A minibinder against a Clostridium imm11 family protein

The target is an imm11 family protein from Clostridium, or possibly one domain of it, with the sequence: MKVWELDSDANNYDNVTLSNESDWDKLMAYGFHGKSIKDTWMPFCVEEIESIRKGDNPGFFGSSPVFSRKAVKVLKKYLDNNTEILPLMYRKKNHFSKEEYFVINVINLIDCIDYERAEVKRFKNSDEILRFIKYAFKSEVIKNEHIFKIPELKGRVFVSEEFRQRVMDKDLKGFKFELVWDSQLK

The starting binder is: MKFNLGDLTDSKVFIFVKVTLYYYERSSNVKLALKLLKIIQNNYKGDDEDAKIVKKLIKKIIKKLEKKGGDKEEIIKILKEILKEFEDD

Structure prediction before any mutation:
């Protein structure tokens, strides 16, 4: 069993930012900490930072992925019931659309870290985890999970090998996967 | 639902600095960097020795960004220095 950290291929594909700097307070206040926010969501206006190459997972805030309409459609079976698909107001030149890009709010928050084998680094002044030195997961807890967050690092998104293979098989662009754990390696 | 930013914990400050670094490296957007750093300055209430160091470095960046002559590489270096202040060694 493999667990991958989901990220953007931010150096090779387009990234987006908020068009209105005043919206950063509101975006940060949502937090994206595994809780439902769909009932209060207001689409933010976003635009590209650079024009490198159009992708299906542009770099954004970092606590929540942004998927293209194509990616949402292709990955729907993994996203349903595990995420909220929240529209953005995408602006490019003379074009505005709520149908191009979506924030993927992962609400599937799973307590699945094997602390007997995991190693962490914490903040100096709190018990909060800054990063994992070594990831370890409880296989039985996550065996049927395809996209999820962990309580220890709510800004990170983890995916299954099946999710990763779907991205590759359907030729989605702009995704980056880091292997963080393999249950067969020890 | 009301959007409440509240007092910033160490982890929220760490995230805001990472976001500032991310966009500043890619765009050199001084206005955005100032906005994000001023949010930290106004809402980070920590008073311990490490928090005082972080606040001093944030104030230094804000001053450099407000004055013409701030070097992009120098600003990036200080942002990375702030991130290191949150680590245990």
């Amino acid at each position: 069993m493999k667990v991958w950290e989901l990220d953007s291929d931010a150096n090779n594909y387009d990234n987006v930012t908020l068009s209105n700097e005043s919206d950063w307070d509101k975006l940060m206040a949502y937090g994206f900490h595994g809780k439902s926010i769909k009932d209060t969501w207001m689409p933010f206006c976003v635009e590209e930072i650079e024009s490198i190459r159009k992708g299906d997972n542009p770099g954004f805030f970092g606590s929540s992925p942004v998927f293209s309409r194509k990616a949402v459609k292709v990955l729907k079976k993994y996203l349903d019931n595990n995420t909220e698909i929240l529209p953005l107001m995408y602006r490019k030149k003379n074009h505005f659309s709520k149908e191009e890009y979506f924030v993927i709010n992962v609400i599937n928050l799973i307590d699945c870290i094997d602390y007997e084998r995991a190693e962490v680094k914490r903040f100096k002044n709190s018990d909060e985890i800054l990063r994992f030195i070594k990831y370890a997961f409880k296989s039985e807890v996550i065996k049927n999970e395809h996209i999820f967050k962990i309580p220890e690092l709510k800004g990170r998104v983890f995916v299954s090998e099946e999710f990763r293979q779907r991205v590759m098989d359907k030729d989605l662009k702009g995704f980056k996967f880091e292997l963080v754990w393999d249950s067969q390696l020890k | 639902m009301k959007f409440n930013l509240g007092d910033l914990t160490d982890s929220k400050v760490f995230i805001f600095v990472k976001v500032t670094l991310y966009y500043y490296e890619r765009s050199s957007n001084v206005k955005l960097a100032l906005k994000l750093l001023k949010i930290i300055q106004n809402n980070y209430k920590g008073d311990d020795e490490d928090a005082k160091i972080v606040k001093k470095l944030i104030k230094k960046i804000i001053k450099k960004l407000e004055k013409k002559g701030g070097d992009k590489e120098e600003i990036i270096k200080i942002l990375k220095e702030i991130l290191k202040e949150f680590e245990d060694d």

All structures here are predicted, and the effect of each substitution is judged by computation rather than measured.

The first step, D88E, ranks far higher than the starting design. In the binder's C-terminal loop, D88 only grazes the target's K121 and K124. E88 rests against K121 and R122, pairs backbone to backbone with R122, and hydrogen-bonds to that backbone through its side chain. The extra methylene probably gives the carboxylate the reach to fasten the tail. Elsewhere, binder K31 gains a salt bridge with target E21. This design becomes the running best.

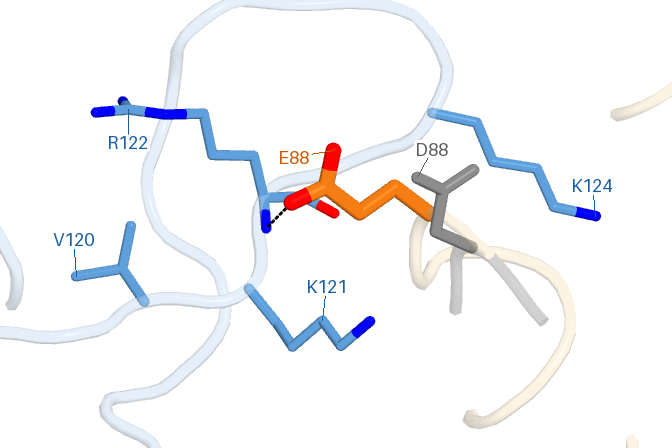
D88E beside target V120, K121, R122 and K124, with the old side chain in gray, the new one in orange and target residues in blue. Only one of the repeated predictions is pictured each time, with dashes for its possible hydrogen bonds; a bond that most other predictions lack is treated as absent in the text.

K18E, in the binder's first helix, leaves the ranking about level. K18 lies near the target's R156, a like charge, while E18 finds no lasting partner. Removing an apparent repulsion brings no clear benefit, perhaps because a flexible lysine can already turn away. K18 stays.

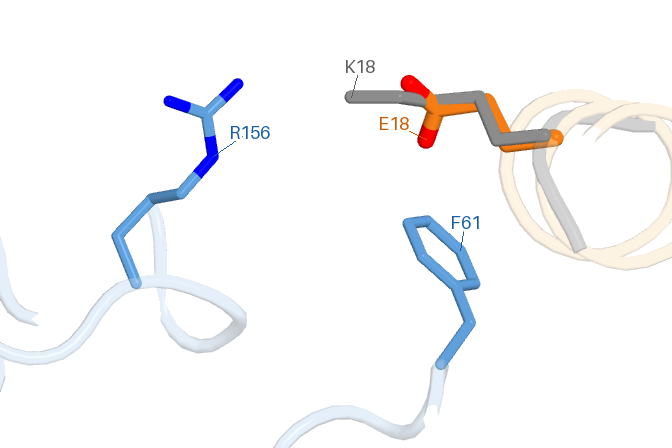
K18E with target F61 and R156.

With R26K, also in the first helix, the modelled interaction gets much weaker. R26 lightly brushes the target's A10, N11, N15, I49 and E50, whereas K26 forms a salt bridge with target E47 in a different binding pose. Positive charge alone evidently does not substitute for arginine, though such faint original contacts hardly explain so large a loss. R26 is kept.

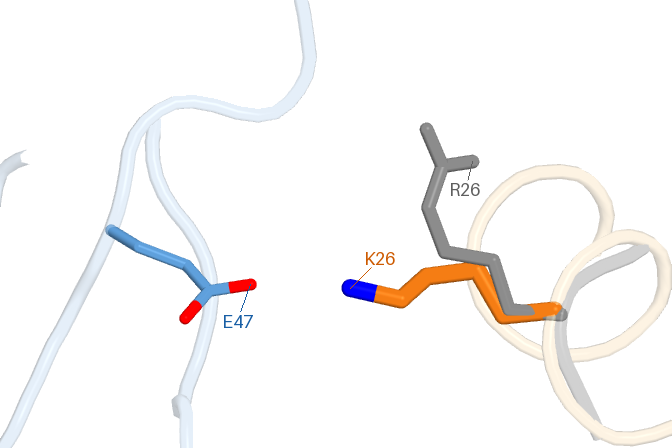
R26K with target E47, the old binder laid onto the new pose.

The calculation is essentially indifferent to F3Y. In the binder's N-terminal loop, F3 lies against the target's K26, A29 and Y30. Tyrosine keeps K26 and A29 and trades Y30 for D25, while binder V19 loses touch with target M28. The added hydroxyl appears tolerated but makes no hydrogen bond to the target, and the running best is unchanged.

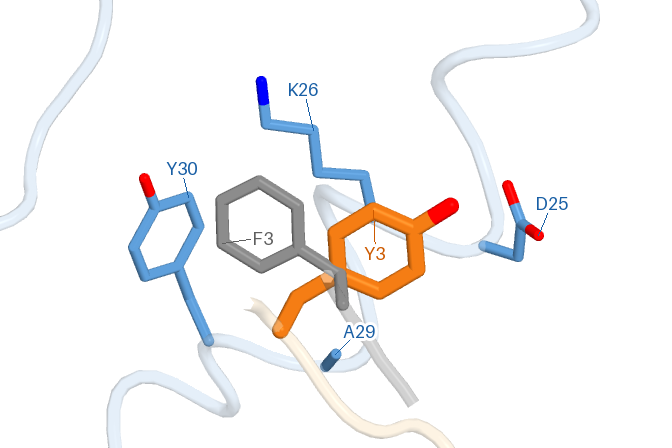
F3Y with target D25, K26, A29 and Y30.

E87R is far inferior by the score and is discarded. In the binder's tail, E87 sits against the target's K121 and L130 and forms a salt bridge with R131. R87 holds no consistent contact, and the binder docks differently. The likely cause is that a positive side chain both forfeits the bridge and repels this basic patch.

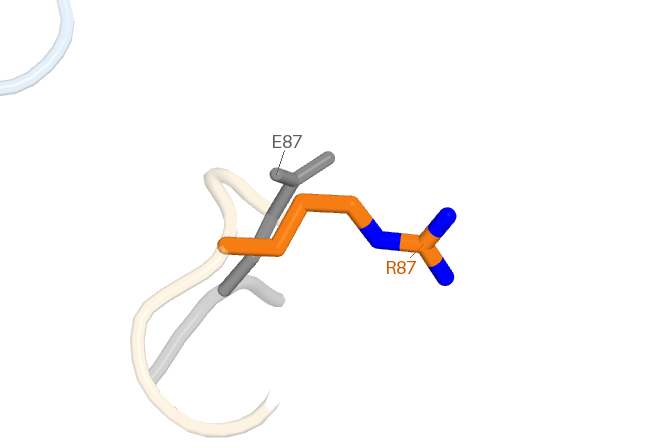
E87R, with the old binder laid onto the new pose and no target residue near enough to draw.

F14Y ranks much lower than the running best. On the first helix, F14 nestles against the target's F123 and L130, but Y14 keeps neither contact. The pose shifts, breaking the salt bridge from binder K31 to target E21 and both bonds from binder E85 to target K124. This hydrophobic site probably has no room or polar partner for a hydroxyl, so phenylalanine remains.

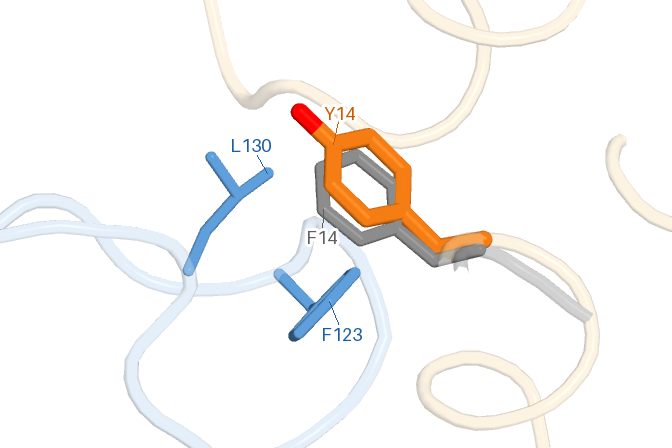
F14Y with target F123 and L130.

At the neighboring position, I15M makes no appreciable difference to the score. I15 only skims the target's F61 and S63, and M15 likewise skims M28 and S63. Binder Y22 gains contact with target A10, while binder Y23 loses a hydrogen bond to the backbone of target F61. Neither hydrophobic side chain seems to contribute much at this position, and I15 is retained.

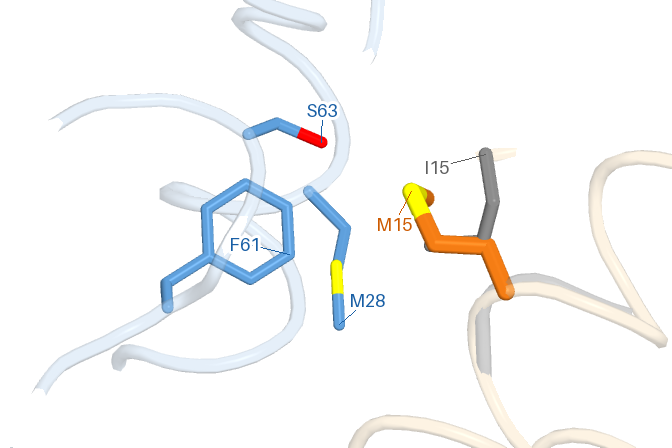
I15M with target M28, F61 and S63.

F16R is disfavored by the calculation and is not carried forward. Both side chains reach from the first helix to the target's M28, but with arginine present, binder L5 no longer touches that methionine. An aromatic ring plausibly holds this small hydrophobic cluster together better than a flexible, charged chain.

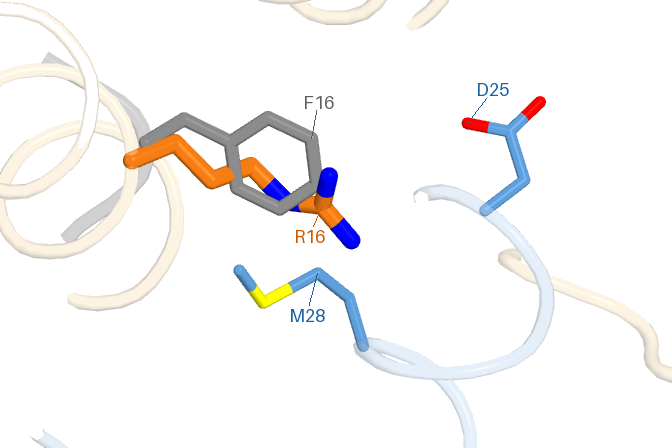
F16R with target D25 and M28.

The modelled interaction weakens sharply with V19Y. V19, on the first helix, fits among the target's W24, M28 and F61. Y19 keeps only F61 of these and hydrogen-bonds to the side chain and backbone of target S63. Binder Y23 gains packing on F61, but binder L5 and K31 lose theirs on target A29 and E21, respectively. Tyrosine is probably too bulky here, and its hydrogen bonds do not make up for the lost fit. Valine stays.

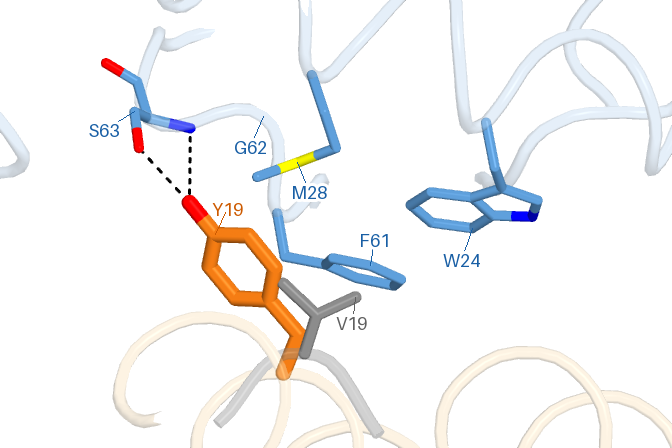
V19Y with target W24, M28, F61, G62 and S63.

L32K, in the binder's second helix, ranks far lower and is set aside. L32 lies against the target's W24, while K32 touches E21 instead, in a changed pose. The tryptophan seems to need a nonpolar neighbor, and a nearby opposite charge does not rescue lysine.

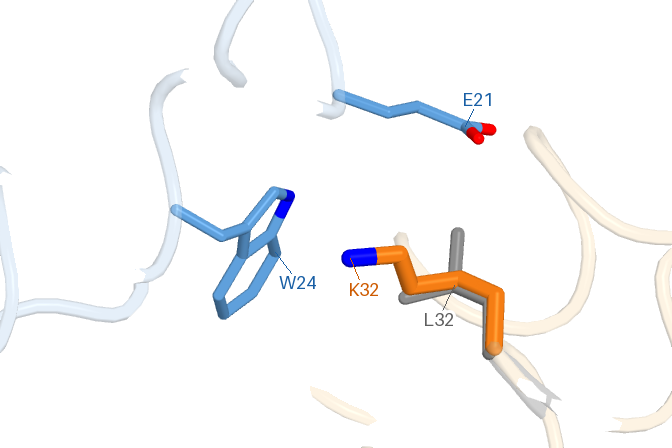
L32K with target E21 and W24, the old binder laid onto the new pose.

F3K scores about the same as the running best. Lysine keeps the phenylalanine's contacts with target A29 and Y30, presumably through its aliphatic stem, but loses K26. Binder Y22 picks up target G59, and binder V19 again lets go of target M28. Together with F3Y, this suggests a permissive position that needs no aromatic ring. F3 is left in place.

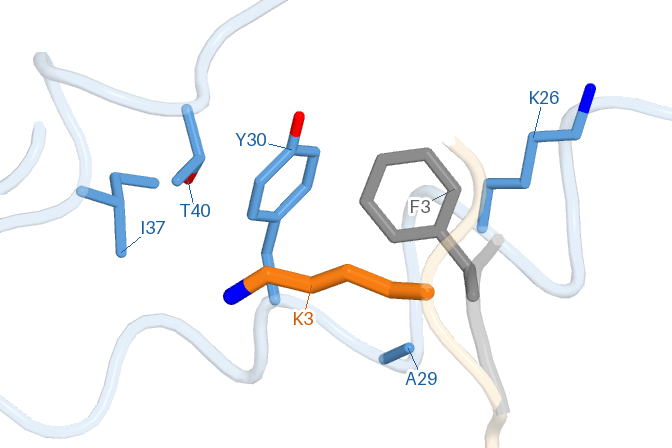
F3K with target K26, A29, Y30, I37 and T40.

The calculation strongly disfavors E88F. The glutamate's packing on target K121 and R122 and its hydrogen bonds to R122 all vanish, and F88 has no stable contact in the new pose that results. Since aspartate is too short to engage and phenylalanine cannot supply the side-chain hydrogen bond, the site appears to reward both reach and a polar tip. E88 is retained.

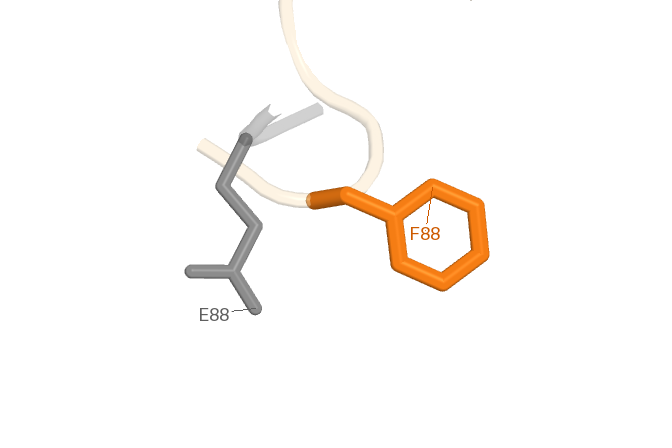
E88F, with the old binder laid onto the new pose and no target residue within drawing range.

Y22F is superior by the score. On the first helix, Y22 hydrogen-bonds to the target's N15, whereas F22 settles against A10, N15 and G59. Binder R26 gains a hydrogen bond to target N11, binder Y23 moves its hydrogen bond from the backbone of target F61 to that of F60, and binder V19 loses target M28. Shedding the hydroxyl probably lets the ring sit more snugly against these loops. The design carrying E88 and F22 is now the running best.

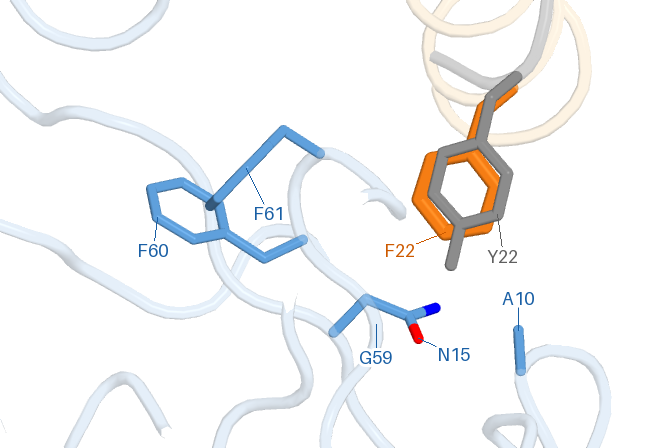
Y22F with target A10, N15, G59, F60 and F61.

D10N ranks lower, so aspartate is kept. Early in the first helix, D10 makes only glancing contact with the target's F123 and N125. N10 packs against F123, but in the binder's tail E88 loses its packing on target K121 and D89 its backbone hydrogen bond to the same residue. The looser tail may account for the drop, though the contacts do not show why removing this charge would loosen it.

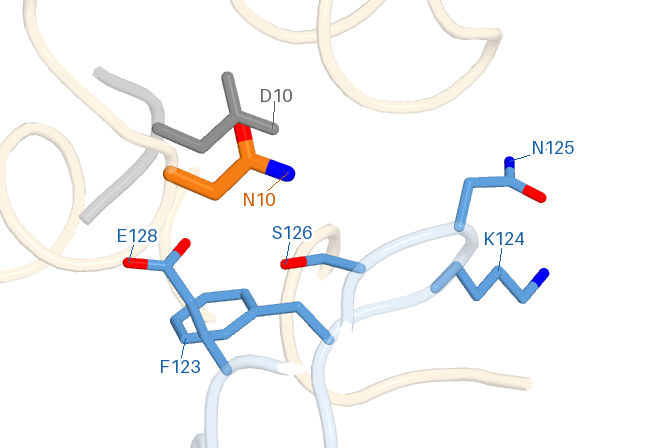
D10N with target F123, K124, N125, S126 and E128.

With R26H, the modelled interaction gets weaker. R26 now hydrogen-bonds to the target's N11, while the shorter histidine merely rests on A10. As lysine also fares poorly here, arginine's combination of length and a broad hydrogen-bonding head may be what matters. R26 remains.

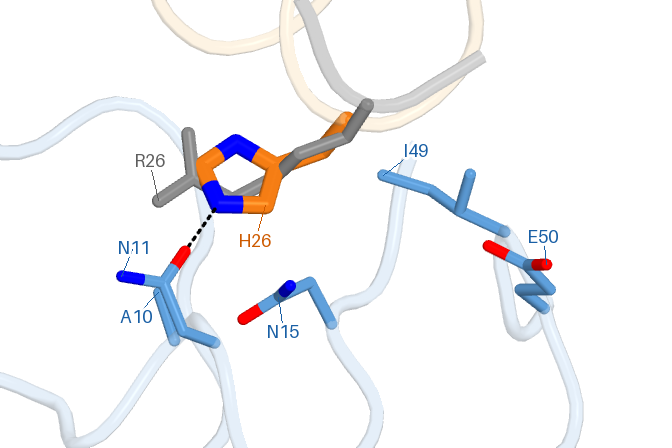
R26H with target A10, N11, N15, I49 and E50.

D50P, in the binder's third helix, is neither favored nor disfavored. D50 packs against the target's K124, forms a salt bridge with it and hydrogen-bonds to N125. Proline keeps only the packing, while binder D10 gains contact with target F123. These polar bonds appear dispensable, possibly because they are exposed to water. The substitution is not adopted.

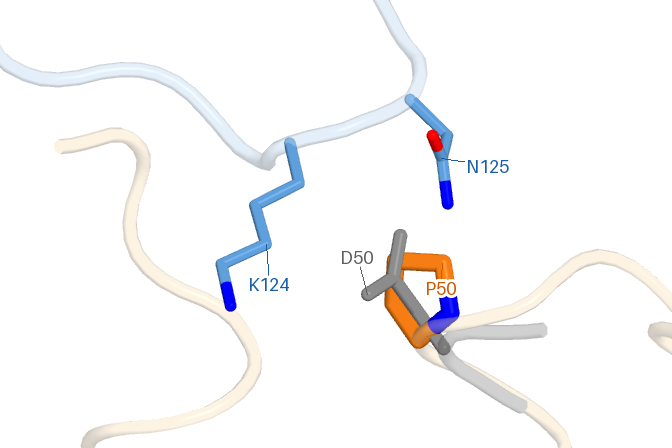
D50P with target K124 and N125.

The best design overall carries Y22F+D88E. It ranks far higher than the start, and its interface is predicted with confidence. Its sequence is: MKFNLGDLTDSKVFIFVKVTLFYYERSSNVKLALKLLKIIQNNYKGDDEDAKIVKKLIKKIIKKLEKKGGDKEEIIKILKEILKEFEED

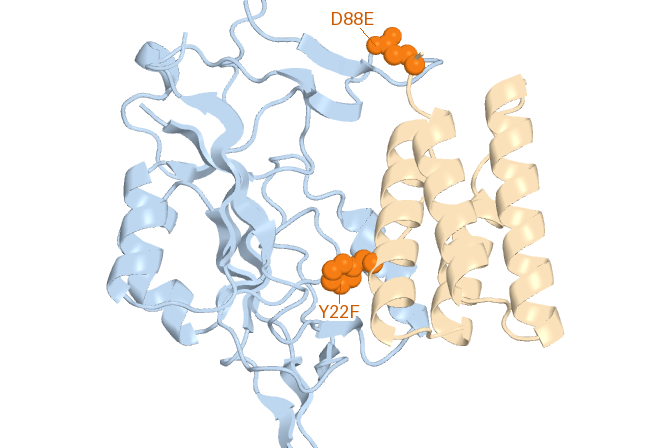
The final complex, with the target in pale blue, the binder in pale orange and the side chains that differ from the start as orange spheres.

Against this target, the predictions favor nonpolar side chains on the hydrophobic patch around its W24, M28 and F61: a compact valine at binder position 19, phenylalanine at 16 and leucine at 32. They also favor phenylalanine over tyrosine at binder 14, against target F123 and L130, and at binder 22, against target A10, N15 and G59. Arginine is preferred at binder 26, beside target N11. In the binder's tail, glutamate is favored at 87 to pair with target R131, and at 88 to reach the backbone of target R122, while aspartate is preferable to asparagine at binder 10. Binder positions 3, 15, 18 and 50 tolerate the substitutions tried, without gain. The calculations argue against extra bulk at 19, hydroxyls on the rings at 14 and 22, positive charge at 16, 32 or 87, and an aromatic ring at 88.